Interviewer: A tyrosine on one helix stands out at this site on RelE, the toxin of a bacterial addiction module. Our binder is an 80-residue miniprotein.

Target sequence: MILQQTKAFRRDSSKLKLSDKYFTKLIEYLYLLSQNKPLPPEARDHALIGDWADFRECHISSDVLLIYQMVDVNVVKLVRIGSHSQLFK

Starting binder: RAARRARAFAEALARGRGVRPGEVSDEAIAESVEIIEFLLEVMKLTAKNPEQKRGYEQVKRAYESEEGLTAEALERLLRQ

Predicted complex (target, then binder):
Amino acid sequence: MILQQTKAFRRDSSKLKLSDKYFTKLIEYLYLLSQNKPLPPEARDHALIGDWADFRECHISSDVLLIYQMVDVNVVKLVRIGSHSQLFK
Amino acid sequence: RAARRARAFAEALARGRGVRPGEVSDEAIAESVEIIEFLLEVMKLTAKNPEQKRGYEQVKRAYESEEGLTAEALERLLRQ
Repeated sequence: MILQQTKAFRRDSSKLKLSDKYFTKLIEYLYLLSQNKPLPPEARDHALIGDWADFRECHISSDVLLIYQMVDVNVVKLVRIGSHSQLFK
Repeated sequence: RAARRARAFAEALARGRGVRPGEVSDEAIAESVEIIEFLLEVMKLTAKNPEQKRGYEQVKRAYESEEGLTAEALERLLRQ
């Protein structure tokens, strides 16, 4: 799987402030996604519904969500990262 | 060359799957380039304090070394 990002994700990432634990966890989750491996249970990775039906969400921390999309046969597109209130308004 | 730096990563992944180093495809190596460089970019964007920036530079330095970055080395650098 290759990884891509949206312009919005790049902006979100530039502003994001993570503790060292969750900084490391973010990179670990991206690595696992790149290997087409399941995320650990604490990530609570799941498909979204409604307007977001083609997207998935996982939790980097209790406050920080990663929104991503599986596109084509082997691409993971990172769409947004941030708090629930920042991403869903 | 980016392909040479990523070969160690691709070979380490292949080793975990029982694939011999000489059997690693050009496509697997190219994919490893894309993955490593993407992870480095995200680390650079999200590293905000000196320790996080040092972590970014450690992974980057391993990737740029003659040995290259292996998957095991990346996992070790990400371990808390």

How do they meet?

Designer: That tyrosine, the target's Tyr31, touches the binder's first, second and fourth helices. The binder's second helix runs from the target's N-terminal strand past Ile27 and Leu30 to Phe23. All structures and outcomes here come from computer prediction, with no experimental check.

Interviewer: Each trial alters the parent sequence, the best binder so far. What comes of F38M, A47P, K48R and A71T?

Designer: The predicted effect is strongly negative, with no reliable binding pose. In the parent, Phe38 covers the target's strand around Leu3, while Lys48 hydrogen-bonds to the target backbone at Ser13, Ser14 and Leu16. Proline may distort the loop carrying that lysine, but no swap can be blamed alone.

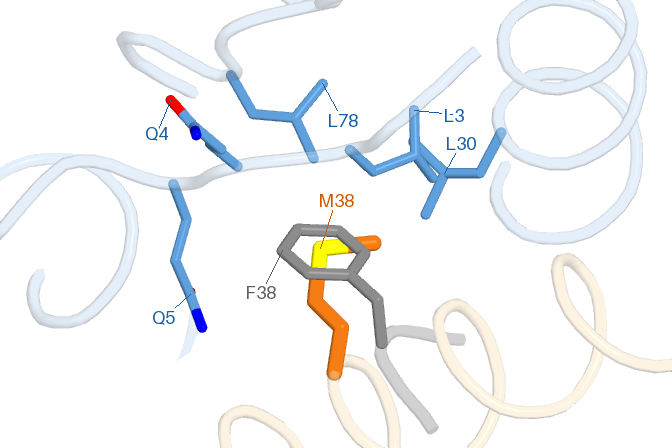
F38M beside target Leu3, Gln5 and Leu78, with the old side chain gray, the new one orange and target residues blue. Here and below, any dashes link polar atoms that lie close in one sampled model; the text follows the consensus of the predictions, so the two can differ.

Interviewer: And S32A, F38V and E41D?

Designer: Predicted affinity is essentially unchanged, so the parent stays. Position 32 has no lasting contact either way. Val38 still touches target Leu3 and Gln5, though it loses Gln4 and Leu78. Asp41 keeps glutamate's hydrogen bond to target Gln5 and salt bridge with Arg10. Shorter side chains apparently suffice here.

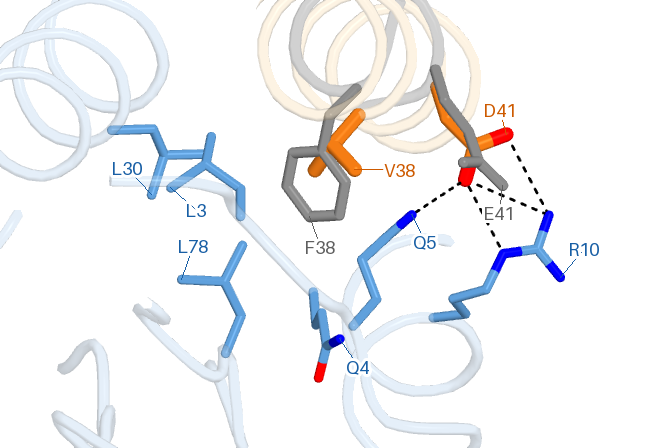
F38V and E41D near target Leu3, Gln5 and Arg10.

Interviewer: What about L39I, E41K, L74Y and L78W?

Designer: That scores far below the parent, and no dependable complex emerges. Lys41 would put a positive charge by target Arg10. The three replaced leucines lie along the target helix from Thr24 to Tyr31, where larger rings might not fit. Either explanation is an inference.

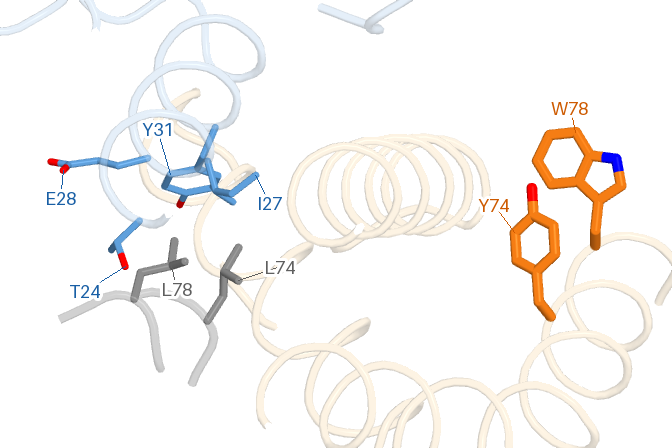
L78W and L74Y, overlaid on the parent's pose, near target Thr24, Ile27, Glu28 and Tyr31.

Interviewer: How do G16Q, E41D and G55I fare?

Designer: The modelled interaction gets stronger, and this becomes the parent sequence. Neither glycine had a steady contact. Now Ile55, in the third helix, rests against target Phe23, and Gln16, in the first, grazes Tyr31 and Lys37. Asp41 keeps the same polar partners. Extra burial of the phenylalanine plausibly helps, as might replacing flexible glycines within helices.

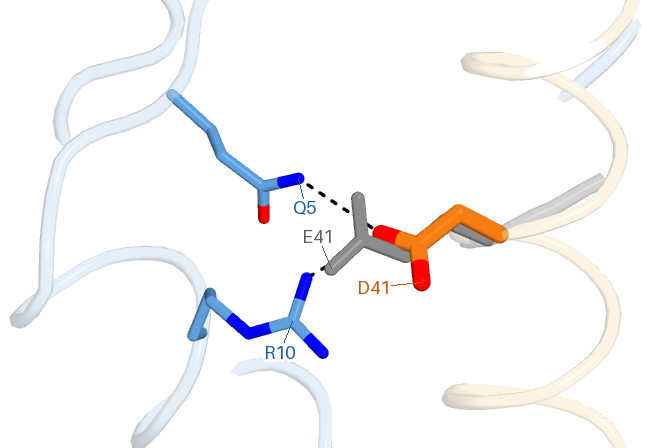
E41D with target Gln5 and Arg10.

Interviewer: What follows from R17N, Q52V, I55Y and L78N?

Designer: Predicted affinity decreases sharply, leaving no trustworthy pose. Valine cannot reproduce Gln52's hydrogen bonds to target Asp20 and the Leu18 backbone. The swaps also replace Arg17, which bonds to target Gln35, and nonpolar side chains against Phe23 and Ile27. Their separate costs are unknown.

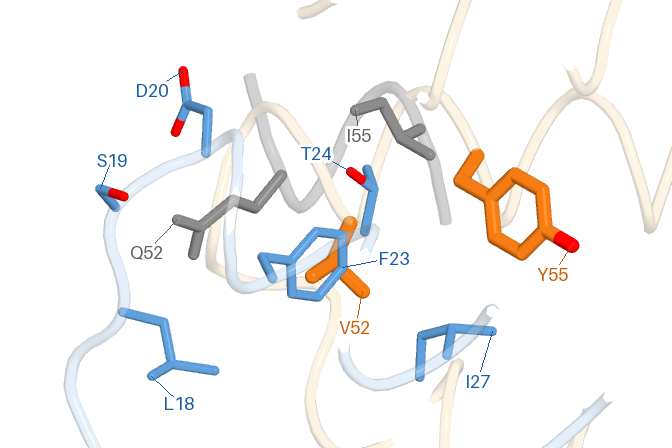
Q52V and I55Y, overlaid on the parent's pose, near target Leu18, Asp20 and Phe23.

Interviewer: Suppose the swaps are E31L, V42A and A47T.

Designer: The modelled interaction gets much weaker. Glu31 had hydrogen-bonded to the backbone of target Met1, whereas leucine lies against Ser34 instead. Ala42 loses valine's hold on target Ile27 and Leu30, and Thr47 loses alanine's contact with Phe23. Both ends and the middle of the interface loosen together.

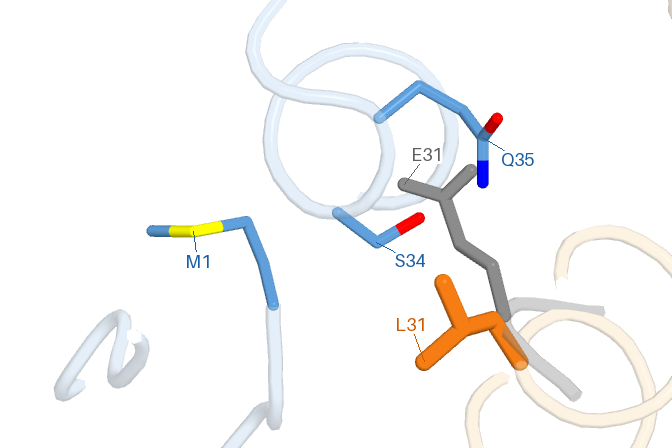
E31L near target Met1, Ser34 and Gln35, with the parent overlaid on the variant's pose.

Interviewer: And I35M, L39Y, L45Q and E51D?

Designer: These score about level with the parent and are not kept. Met35 still meets target Ser34. Tyr39 gives up target Ile27 but hydrogen-bonds to Ser34, and Gln45 trades some packing for hydrogen bonds to target Gln5, Arg10 and Ser13. Asp51 sits near the like-charged target Asp20. Gains and losses may cancel.

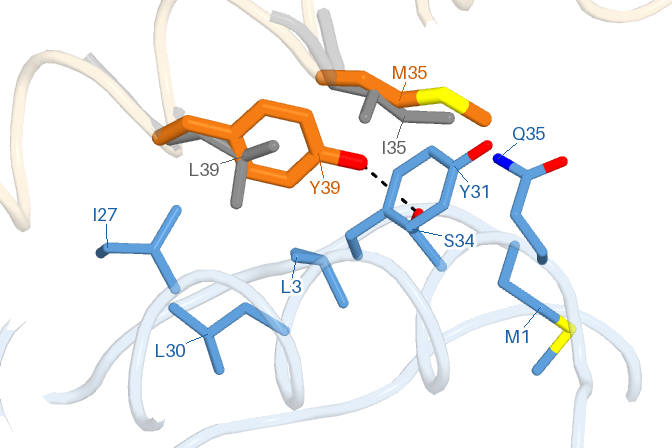
L39Y and I35M near target Leu30, Tyr31 and Ser34.

Interviewer: What do K48P, A71I and L78I do?

Designer: They have a large negative predicted effect. Proline has no hydrogen-bond donor, and Lys48's links to the target backbone vanish. Ile71 packs more fully against target Tyr31. Ile78 retains leucine's packing partners, though its backbone bond to target Thr24 goes. The lost lysine is a reasonable suspect, but is not isolated.

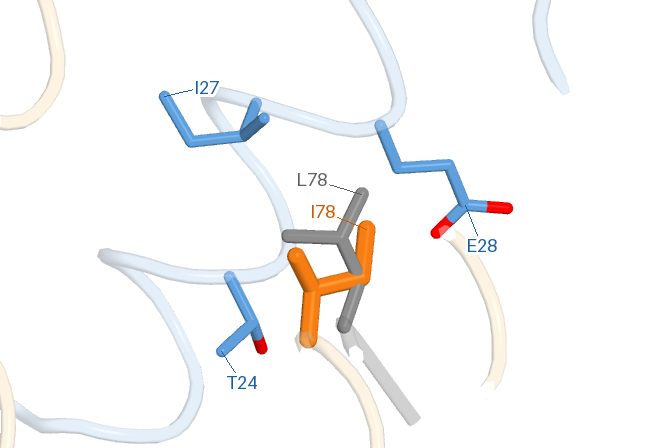
L78I against target Thr24, Ile27 and Glu28.

Interviewer: How about E31V with K48M?

Designer: The pair scores far below the parent. Val31 only brushes target Met1, and Met48 only skims Leu16 and Lys17. Methionine has much of lysine's reach but lacks the amino group that bonds to backbone carbonyls. Losing polar anchors at both ends probably explains the drop.

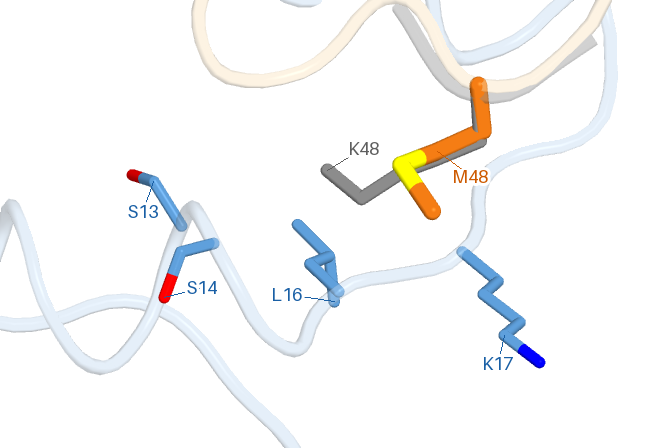
K48M near target Ser13, Ser14, Leu16 and Lys17.

Interviewer: And L13V with E75L?

Designer: Predicted affinity increases, and both swaps enter the parent sequence. Val13 preserves the contact with target Gln35. In the fourth helix, Glu75 touched target Tyr31, while Leu75 lies against both that ring and Glu28. Replacing an acid near another acid with a nonpolar group could help. Binder Gln16 also gains a hydrogen bond to target Lys37, so the credit remains shared.

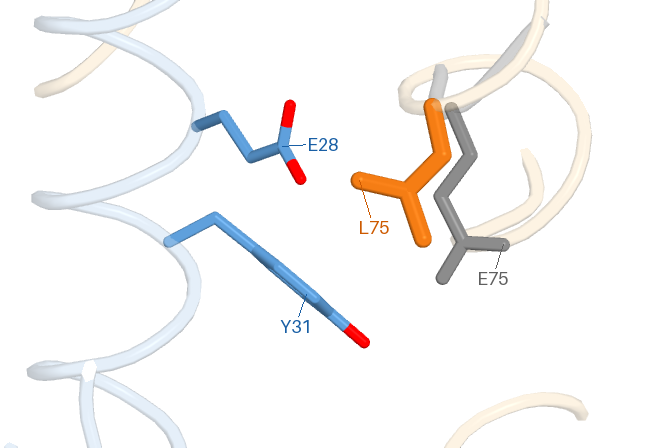
E75L beside target Glu28 and Tyr31.

Interviewer: What happens with A12S, F38V, V42T and E57L?

Designer: The predicted effect is positive, giving a new parent sequence. Thr42, similar in shape to valine, keeps target Ile27 and Leu30, reaches Phe9, and adds a hydrogen bond to Gln5. Val38 covers less than phenylalanine, but binder Leu39 now reaches target Leu3. Positions 12 and 57 make no steady target contact. Threonine's dual character is a plausible cause, though it is never tried alone.

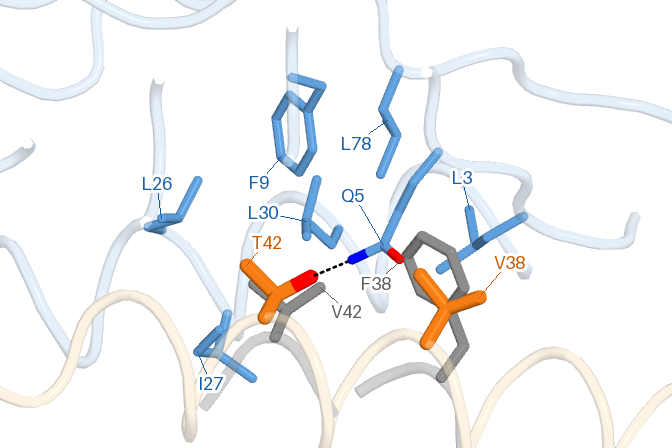
V42T and F38V among target Leu3, Gln5, Phe9, Ile27 and Leu30.

Interviewer: How does A47S with L78K compare?

Designer: The modelled interaction gets weaker. Ser47 still touches target Phe23. Lys78 forms a salt bridge with target Glu28 but abandons leucine's packing on Thr24 and Ile27, and binder Arg79 loses its own bridge to Glu28. The lysine seems to take over an existing charge pair at the expense of nonpolar contact.

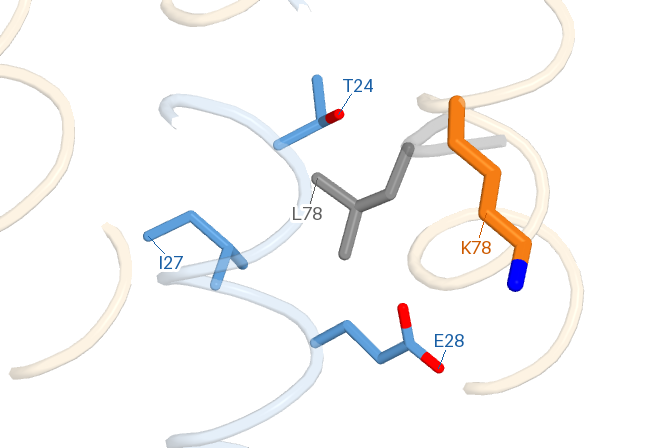
L78K near target Thr24, Ile27 and Glu28.

Interviewer: And D26E with L39A?

Designer: The predicted effect is neutral, and the parent stands. Position 26 stays off the interface. Leu39 packed against target Leu3, Ile27 and Leu30, while alanine merely grazes Ile27. Binder Ile35 picks up target Leu3, perhaps compensating, but the contacts do not fully explain why so much lost packing matters so little.

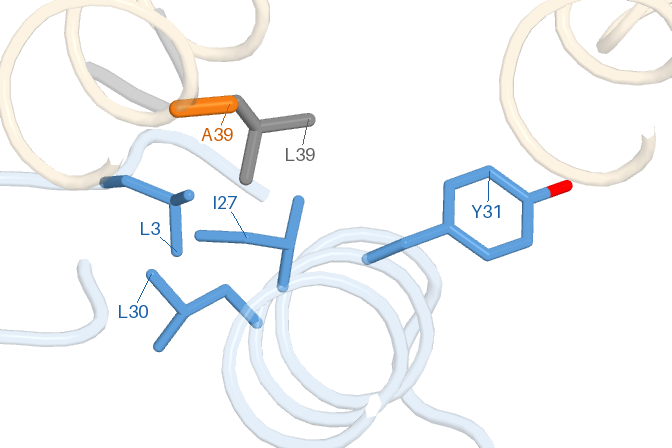
L39A facing target Leu3, Ile27, Leu30 and Tyr31.

Interviewer: What of K48N and L75I?

Designer: Predicted affinity holds about steady, so neither is carried forward. Asn48 loses lysine's partners but hydrogen-bonds to the backbone of target Leu18. Ile75 keeps target Tyr31 and releases Glu28. This suggests that position 48 can do without a positive charge if it still bonds to the target backbone.

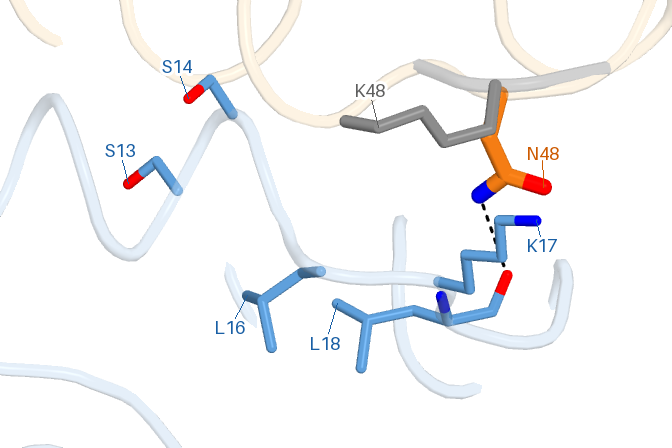
K48N beside target Ser13, Ser14, Leu16 and Leu18.

Interviewer: And E34S with D41E?

Designer: The modelled interaction is about as strong as before, and the parent remains. Ser34 exchanges packing on target Ile2 for a hydrogen bond to the Leu3 backbone. Glu41 touches target Gln5 but loses aspartate's hydrogen bond and its Arg10 salt bridge. That bridge may be dispensable, or the new backbone bond may offset it.

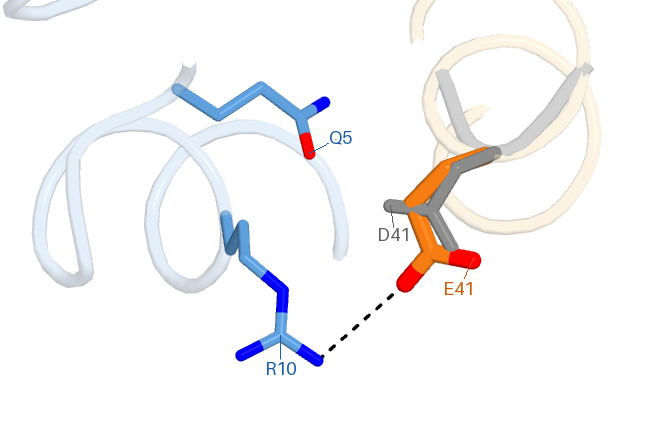
D41E near target Gln5 and Arg10.

Interviewer: What about F9L, E31I, L39I and K48L?

Designer: Predicted affinity decreases steeply, and no convincing pose is found. Binder Phe9 had rested on target Tyr31, and Leu39 on the nonpolar patch nearby. Neither Ile31 nor Leu48 can make the side-chain hydrogen bonds that held the target backbone. That fits the earlier losses at those positions, without separating the four swaps.

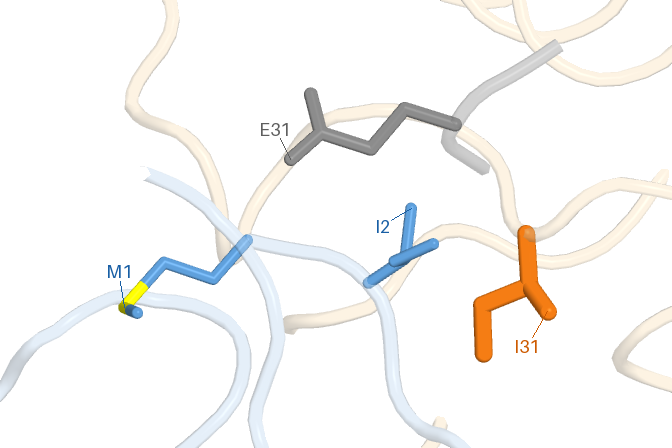
E31I, overlaid on the parent's pose, beside target Met1 and Ile2.

Interviewer: Which design comes out best overall?

Designer: The one carrying A12S, L13V, G16Q, F38V, E41D, V42T, G55I, E57L and E75L. It scores far above the start, with a confidently predicted interface.

Its sequence: RAARRARAFAESVARQRGVRPGEVSDEAIAESVEIIEVLLDTMKLTAKNPEQKRIYLQVKRAYESEEGLTAEALLRLLRQ

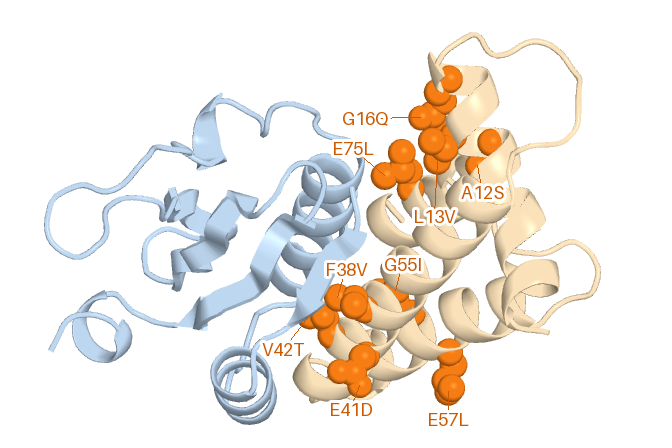
The whole final complex, with the target pale blue, the binder pale orange and side chains that differ from the start as orange spheres.

Interviewer: So what does this target want from a binder?

Designer: The predictions favor nonpolar cover for its helix, with polar anchors at either end. Binder Met43, Ala47 and Ile55 surround target Phe23. Binder Phe9, Leu74 and Leu75 meet Tyr31, and Leu78 covers Thr24 and Ile27, with Arg79 pairing with Glu28. Threonine at binder position 42 suits the boundary between nonpolar Leu30 and polar Gln5.

For anchors, they favor Glu31 against the target's Met1 backbone, lysine or asparagine at 48 for the backbone between target Ser13 and Leu18, and Gln52 by target Asp20. Position 41 accepts either acid, 38 can be as small as valine, and 39 tolerates alanine or tyrosine.

They argue against nonpolar side chains at 31 or 48, and against replacing Leu78. Arginine at 48, lysine at 41 and isoleucine at 39 also appear only in variants that score far lower. Because the swaps come in groups, each of these warnings is an inference.